Reshaping a nanobody against a phage head-tail connector protein

The surface covered in this study is a largely acidic patch of a bacterial phage gp6-like head-tail connector protein, formed by a helix near the end of the chain, neighbouring helical stretches and proline-containing loops. The binder was a nanobody of 124 residues. A structure prediction model generated every structure and binding outcome described here, and none was measured.

Target sequence: MAHDYTDELKRKLNITWDDAATDARIADILAQAPDIIATRLGLPIPEGSTASDAIAADPEAHALLISYCYYAWNHAEDAFWQSYLMDVYTIQNRIAVDAFLEGGGFDAP

Starting nanobody: QVQLVESGGGLVQAGGSLRLSCAASGRAYRALIMGWFRQAPGKEREFVAAIGYYKGTTYYADSVKGRFTISRDNAKNTVYLQMNSLKPEDTAVYYCAAARIRRDVDNPESYDYWGQGTQVTVSS

Computed backbone of the complex, before any changes:
């Protein structure tokens, strides 16, 4: 089952009420945001898994996703990418190095 | 602090199956490699299987290839060992292990954290 970010995002947005329009808008954002973030970070997704699950397992990617969704809620995606440029770069580099080391790095068979 | 807790061991007839689980407790932890080792009485701890975090690359000792399958749920910080076609020589205490950085996956000294072990006994 793919990880569900709905309650966490509602807490970030200070949404304490239930209504169909709000739920639909959150669902629309969360339908695409994990794939957007995983792709931008170069986060590998294991066979049989999802971007949502891969991000949930990575605390920095998780935090980035929630922040992205906050900006998306406020129609400010372009500002997100500018504000988080260095965070994204740092996470991208960590993922690339860790994935290379997983395969054995320079000593890989 | 990371604690690894194994479960799923027990007594089983030869030819049978068991599924071991190992969960990391505490705060979120990303181990690049998680694996299983086993130790029979009077023998050194031997490598069984390991799995990578990002690509899910799997590694198996020759003695278990085709019979055992390692898998991993990164969101739950849990690794599994499905053991099929069990033989009496598979009898051992099975230990879960985790490493932050990949080194020689079949060397116990490559791993930073260890569980307490779970007994697997295969009767003839």
């Amino acid at each position: 089952m793919a990880h569900d970010y709905t309650d966490e995002l509602k807490r970030k947005l200070n949404i304490t009420w239930d209504d169909a329009a709000t739920d639909a808008r959150i669902a629309d954002i969360l339908a695409q945001a994990p794939d957007i973030i995983a792709t931008r970070l170069g986060l590998p997704i294991p066979e049989g898994s999802t971007a949502s699950d891969a991000i949930a397992a990575d605390p920095e990617a998780h935090a980035l996703l929630i922040s992205y969704c906050y900006y998306a809620w406020n129609h400010a995606e372009d500002a997100f990418w500018q504000s988080y440029l260095m965070d994204v770069y740092t996470i991208q580099n960590r993922i690339a190095v860790d994935a290379f080391l997983e395969g054995g790095g320079f000593d890989a068979p | 602090q990371v604690q690894l807790v194994e479960s799923g061991g027990g007594l089983v007839q030869a030819g049978g199956s068991l599924r071991l689980s190992c969960a990391a407790s505490g705060r979120a932890y990303r181990a690049l490699i998680m694996g299983w080792f086993r130790q029979a009485p009077g023998k050194e701890r031997e490598f069984v299987a390991a799995i990578g975090y990002y690509k899910g690359t799997t590694y198996y000792a020759d003695s278990v290839k085709g019979r055992f399958t390692i898998s991993r749920d990164n969101a739950k910080n849990t690794v599994y060992l499905q053991m099929n076609s069990l033989k009496p020589e598979d009898t051992a205490v099975y230990y879960c292990a985790a490493a932050r950085i990949r080194r020689d996956v079949d060397n116990p000294e490559s791993y930073d954290y260890w569980g307490q072990g779970t007994q697997v006994t295969v009767s003839s």

Residues are numbered sequentially along each chain, not by an antibody scheme. Every swap was in the binder, and each design was compared with the parent sequence, the best one up to that point. The starting nanobody could not be placed on the target with confidence.

The first design was L32->V + G56->L, in CDR1 and CDR2, where neither old residue had contacts that could be assigned. It gave a predicted gain and became the parent sequence. V32 rested against the target's D98, L101 and E102, and L56 against its P46. A compact valine may have fitted the helix better, and leucine offered proline a nonpolar partner, but the two effects were not separated.

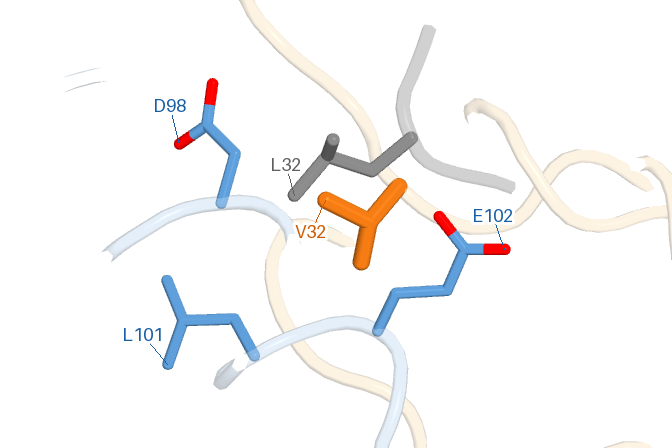
L32->V beside target D98, L101 and E102, with the old side chain gray, the new one orange and target residues blue. In every panel, a dashed line is a polar contact in that particular model; the text follows the consensus of the predictions, so the two can differ.

G52->T + Y53->R altered CDR2, where G52 only grazed target E102 and the backbone of Y53 hydrogen-bonded to it. The pair was predicted to strengthen binding and was carried forward. T52 lay against E102 and hydrogen-bonded to it, plausibly through the hydroxyl that glycine lacks. R53 kept the backbone bond, although its positive charge sat near the target's R94.

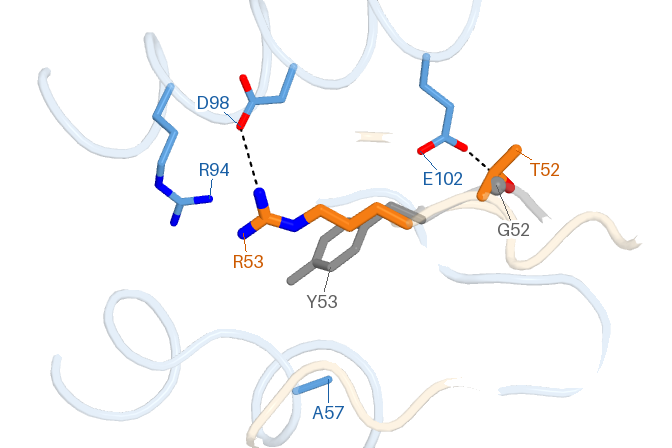
G52->T + Y53->R with target A57, R94, D98 and E102.

V32->L + T52->G restored two original residues, replacing the valine against target D98, L101 and E102 and the threonine bonded to E102. The result was a large predicted loss, with no reliable placement. Added bulk at 32, the missing hydroxyl at 52, or both could have been responsible.

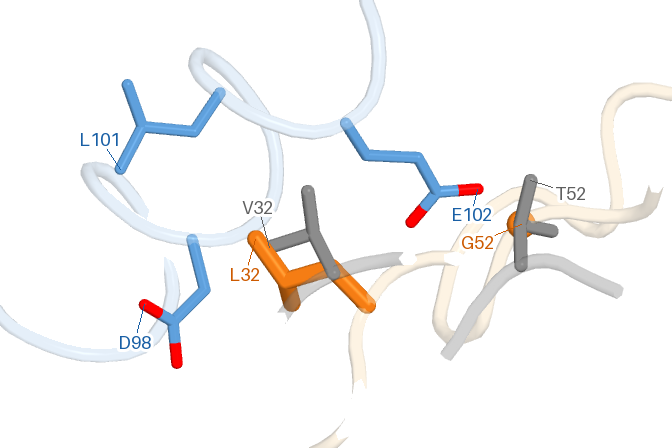
V32->L + T52->G near target D98, L101 and E102.

Next came Y54->L + I101->T. Y54, in CDR2, touched target P44, D98 and E102 and hydrogen-bonded to R94 and, through its backbone, to E102. I101, in CDR3, touched target L101 and G104. The design was predicted to be highly damaging, and its position was uncertain. Both swaps shrank a side chain, probably reducing the surface available for packing.

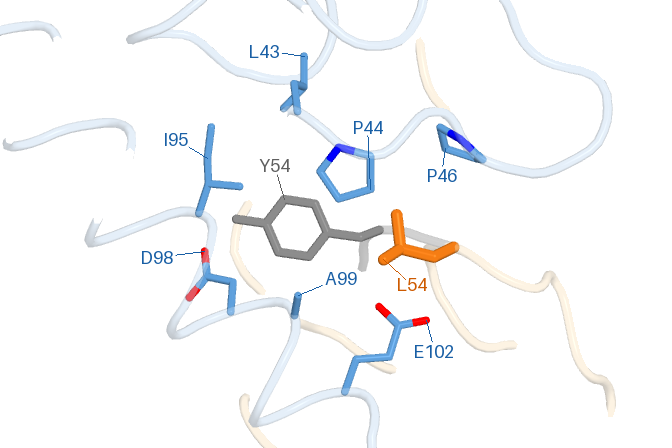
Y54->L among target residues including P44, D98, A99 and E102.

R30->D + Y54->R replaced the same tyrosine and a CDR1 arginine that leaned on target R94 and formed a salt bridge with D98. Binding was predicted to weaken sharply, and no dependable complex emerged. Aspartate would be expected to repel D98, while arginine at 54 would bring positive charge near R94.

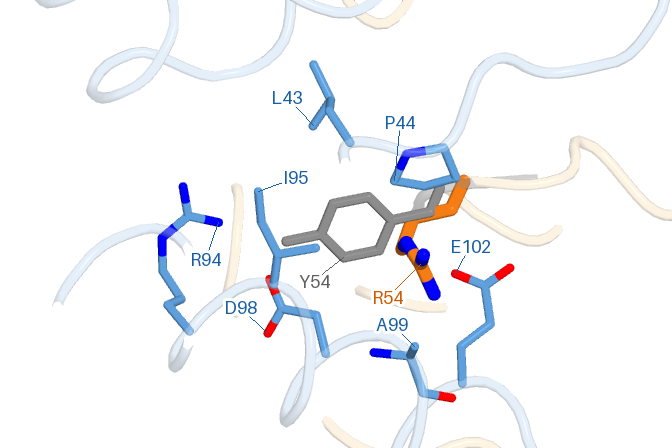
Y54->R with target P44, R94, D98 and E102 among the residues shown.

In R53->E + R100->M, the outgoing R53 had sat near target R94 with its backbone bonded to E102, while R100, in CDR3, paired with D98 and touched L101. This was predicted to be strongly deleterious. The model could not settle on a binding mode, perhaps because losing two positive charges and adding a negative one suited the acidic surface poorly.

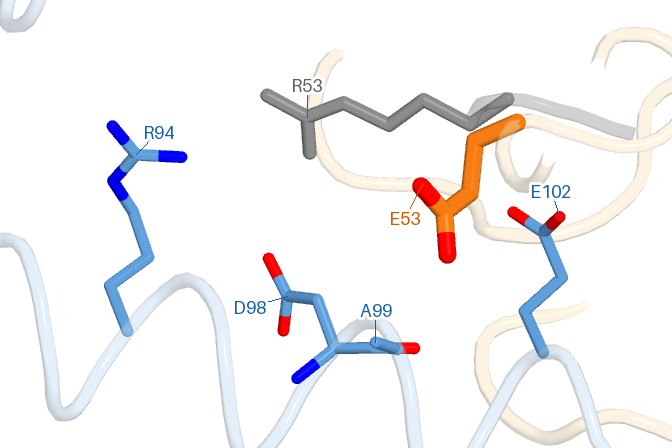
R53->E laid onto the parent's pose, near target R94, D98, A99 and E102.

Y29->W changed a CDR1 tyrosine that just brushed target P59. It brought a large predicted gain and became the parent sequence. W29 spread across target D58, P59, E60 and R94, its broader ring system probably bridging a surface that tyrosine could hardly reach. Elsewhere, binder R53 left the vicinity of R94 and hydrogen-bonded to the backbone of target A57, while framework residues N74 and A75 met target S49 and D53. Binder V32 and R100 lost touch with target L101.

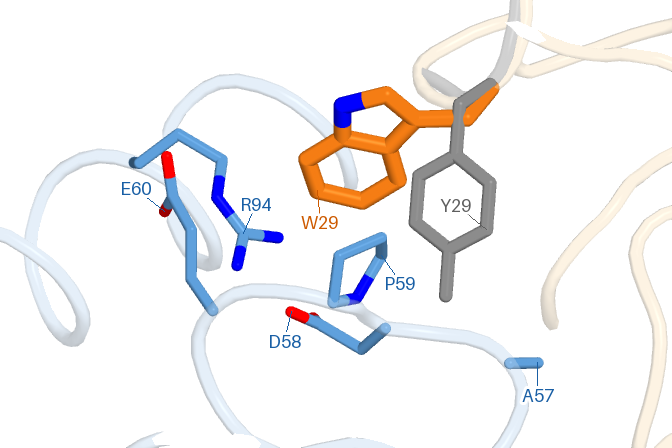
Y29->W with the old binder laid onto the new pose, beside target A57, D58, P59, E60 and R94.

By then Y54 lay against target P44, D98, A99 and E102, and binder R102, in CDR3, hydrogen-bonded to the backbone of target residues 101 to 103. Y54->R + R102->K replaced both. A large predicted loss followed, without a trustworthy pose. Arginine lacks tyrosine's aromatic ring and lysine offers fewer hydrogen-bond donors than arginine, so either swap may have contributed.

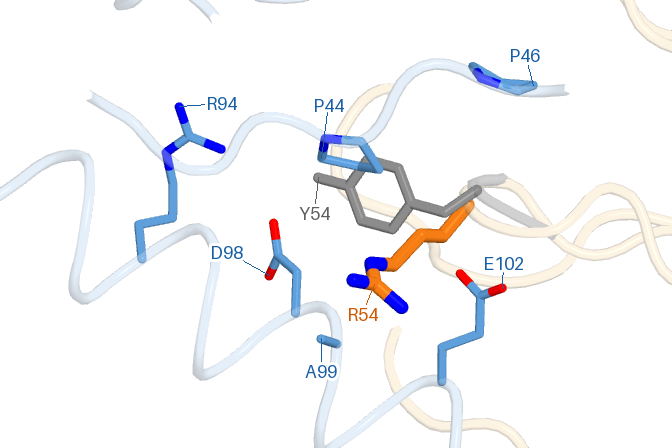
Y54->R near target P44, P46, R94, D98, A99 and E102.

Y54->I changed only the tyrosine lying between target P44 and the helix bearing E102. It was predicted to weaken binding greatly. Isoleucine touched the same residues and kept the backbone bond to E102, so the local contacts did not explain the result. However, binder R53 lost its bond to target A57, and N74 and A75 lost their contacts, suggesting that the ring helped to orient the whole nanobody.

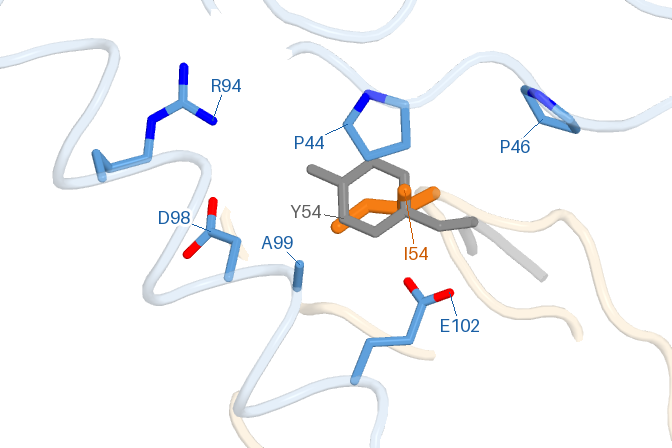
Y54->I facing target P44, D98, A99 and E102.

W29->Y + V32->A reduced two CDR1 side chains, the tryptophan covering target D58, P59, E60 and R94 and the valine touching D98 and E102. The combination was predicted to be very damaging. Y29 reached only P59 and A32 only E102, consistent with both being too small for their sites.

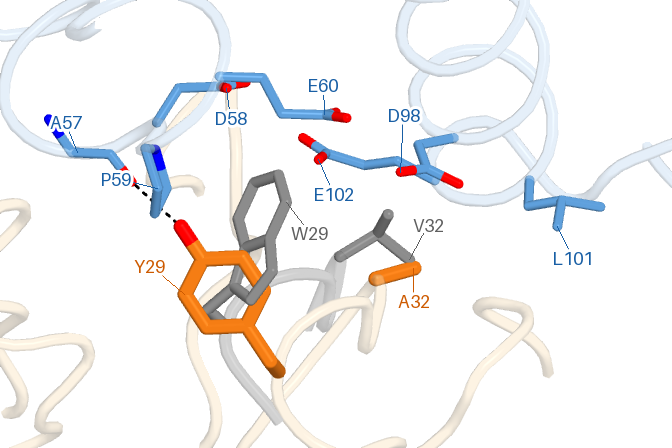
W29->Y + V32->A with target D58, P59, E60, D98 and E102 among the residues drawn.

W29->R put a positive charge in place of the ring on target D58, P59, E60 and R94. The predicted loss was large. Despite the nearby acids, R29 made no lasting contact, and binder R53 again lost its bond to target A57. This site apparently favored a broad, rigid surface over a flexible charged one.

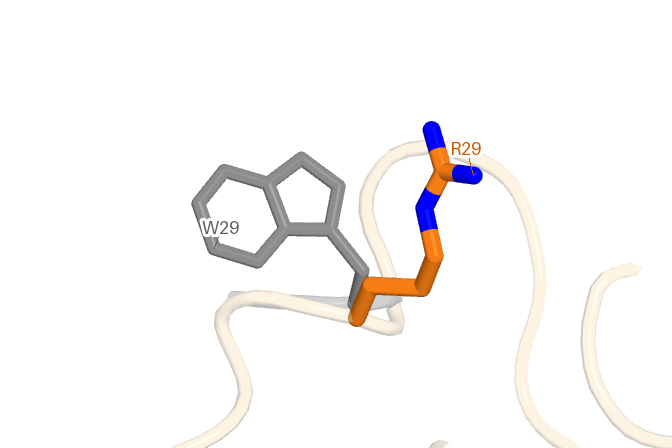
W29->R with the old binder laid onto the new pose and no target residue near enough to draw.

Y54->N exchanged the ring against target P44, D98, A99 and E102 for a small amide. The swap was predicted to be severely deleterious, leaving the binder's location in doubt. Asparagine was probably too short and polar to fill the space between proline and helix.

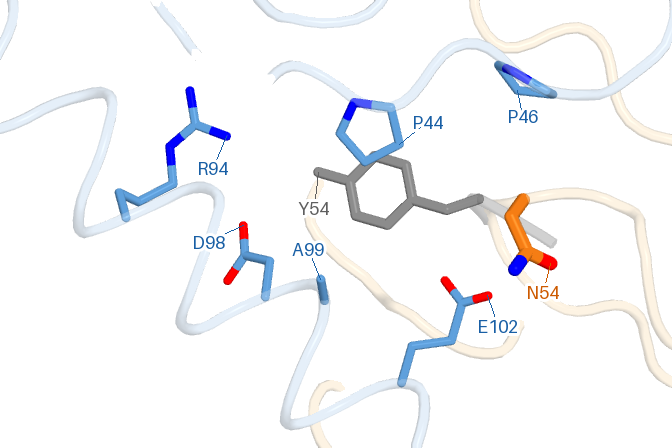
Y54->N laid onto the parent's pose, near target P44, D98, A99 and E102.

R53->Q + Y54->W replaced the arginine bonded to the backbone of target A57 and the tyrosine beside P44 and the helix. Predicted binding weakened markedly. Both positions kept their backbone bonds to target E102, but Q53 lacked the A57 bond and W54 no longer touched D98. Glutamine may have been too short, or tryptophan the wrong shape.

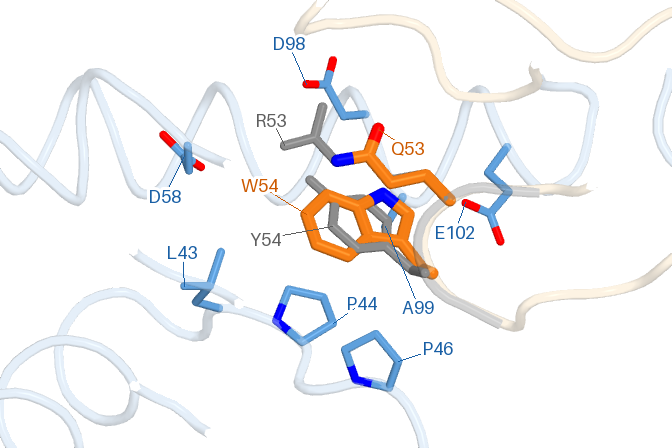
R53->Q + Y54->W with target residues including P44, D58, D98, A99 and E102.

W29->L + Y54->E removed the aromatic rings resting by target P59 and P44, respectively. It produced a large predicted loss and no convincing arrangement of the two proteins. Leucine offered less surface than tryptophan, and glutamate would be expected to repel target D98 and E102.

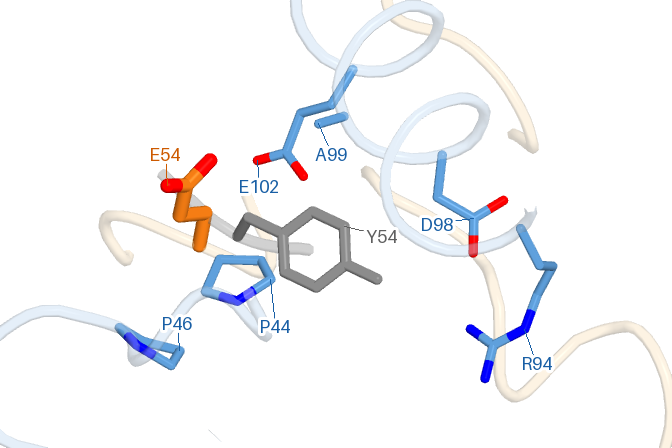
Y54->E near target P44, R94, D98, A99 and E102.

R53->N + K55->R changed two CDR2 residues whose backbones bonded to target E102, with R53 also reaching A57. The design was predicted to be strongly damaging. R55 added a salt bridge to E102, but N53 lacked the A57 bond, binder W29 left target D58, and the framework contacts rearranged. The new charge pair evidently did not offset the other changes.

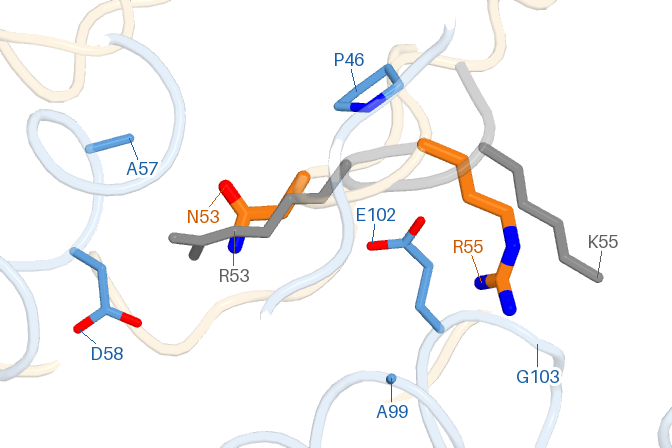
R53->N + K55->R beside target A57, D58, A99, E102 and G103.

V32->A + R53->I replaced the valine on target D98 and E102 and the arginine bonded to A57 and E102. Here the model predicted a large loss. A32 touched target L101 and E102, and I53 rested on E102 and kept its backbone bond, but the A57 bond disappeared. Binder W29 also came away from target D58, P59 and E60, suggesting that these positions helped to seat the tryptophan.

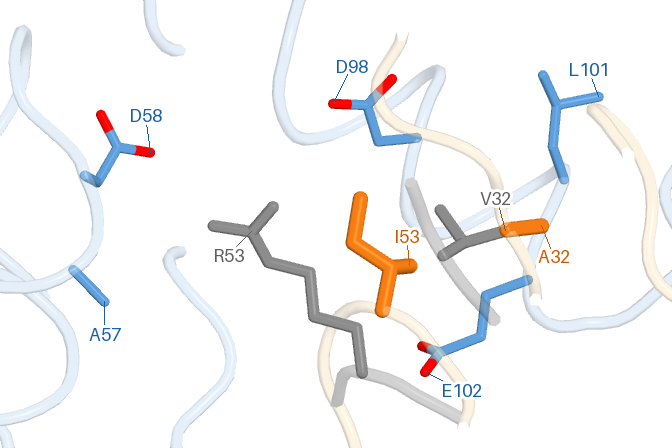
V32->A + R53->I with target A57, D58, D98, L101 and E102.

T52->I + Y54->K altered the threonine hydrogen-bonded to target E102 and the tyrosine between P44 and the helix. The pair was predicted to be highly deleterious, and its placement was unresolved. Isoleucine has no hydroxyl to offer E102, and flexible lysine was probably a poor substitute for the ring.

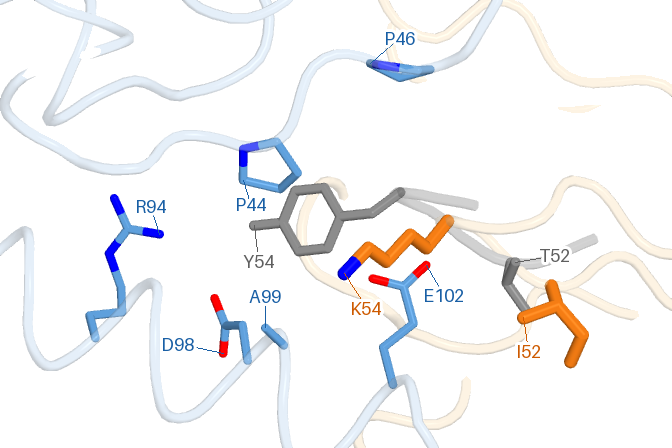
T52->I + Y54->K near target P44, R94, D98 and E102.

Y54->N + R100->I changed that tyrosine along with the arginine salt-bridged to target D98. Binding was predicted to weaken greatly, again with no credible pose. Since Y54->N had done as much alone, this design said little about R100.

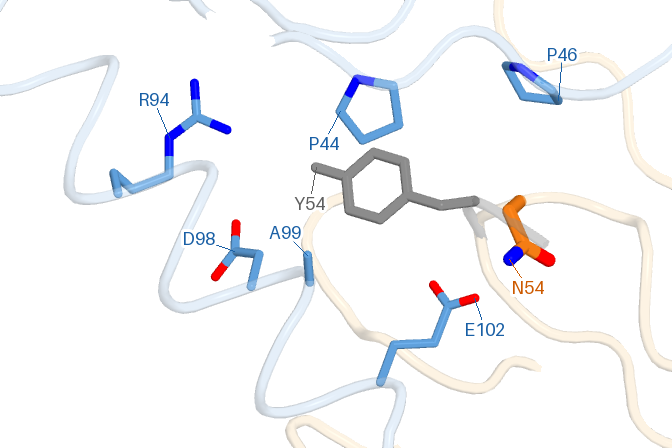
Y54->N laid onto the parent's pose, with target P44, P46, D98, A99 and E102.

V32->L lengthened the side chain touching target D98 and E102 by one carbon. The outcome was a large predicted loss. Leucine kept those contacts and added target L101, but binder W29 lost target E60 and R94, and binder N74 moved from target S49 to D53. The extra bulk probably shifted CDR1, buying a local contact at the expense of the tryptophan's fit.

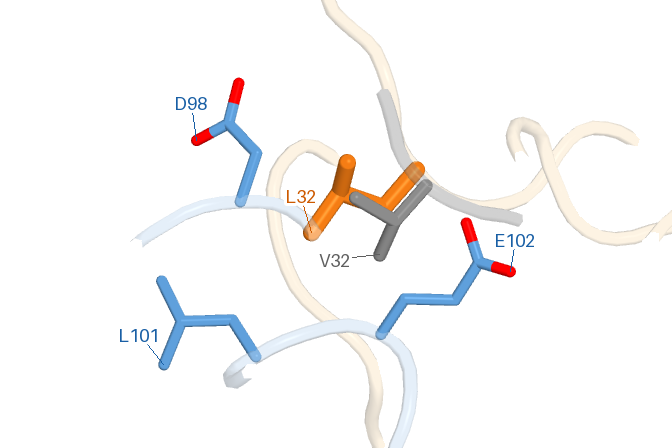
V32->L against target D98, L101 and E102.

The best design overall was the one made by Y29->W, which also carried L32->V + G52->T + Y53->R + G56->L. It had a confidently modelled interface and a large predicted gain over the start.

Final nanobody: QVQLVESGGGLVQAGGSLRLSCAASGRAWRAVIMGWFRQAPGKEREFVAAITRYKLTTYYADSVKGRFTISRDNAKNTVYLQMNSLKPEDTAVYYCAAARIRRDVDNPESYDYWGQGTQVTVSS

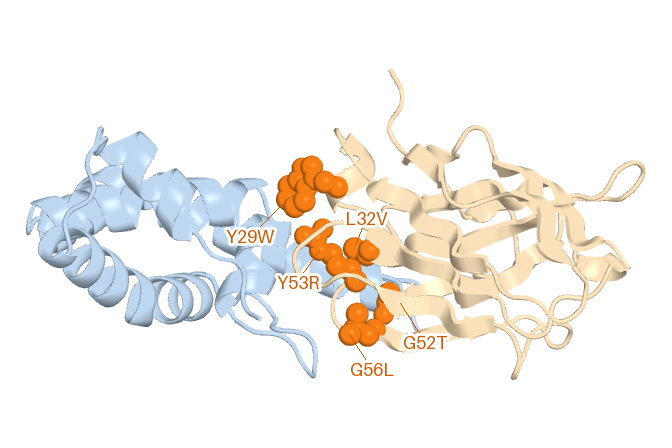
The final complex, with the target pale blue, the binder pale orange and side chains that differ from the start as orange spheres.

The predictions favor a binder with tryptophan at 29, covering target D58, P59, E60 and R94, tyrosine at 54, between target P44 and the helix, and a compact valine at 32. These positions have the clearest support, because each was changed alone. The modelled CDR2 grips target E102 through T52 and the backbone of residues 53 to 55, while R53 reaches target A57 and L56 covers target P46. Binder R30 and R100 supply positive charge to target D98, and binder I101 and R102 hold the end of the helix. These residues are worth keeping, although they were changed only in pairs. The predictions argue against replacing either aromatic ring, enlarging position 32, putting acids opposite target D98 and E102, or accepting an extra local contact that unseats W29.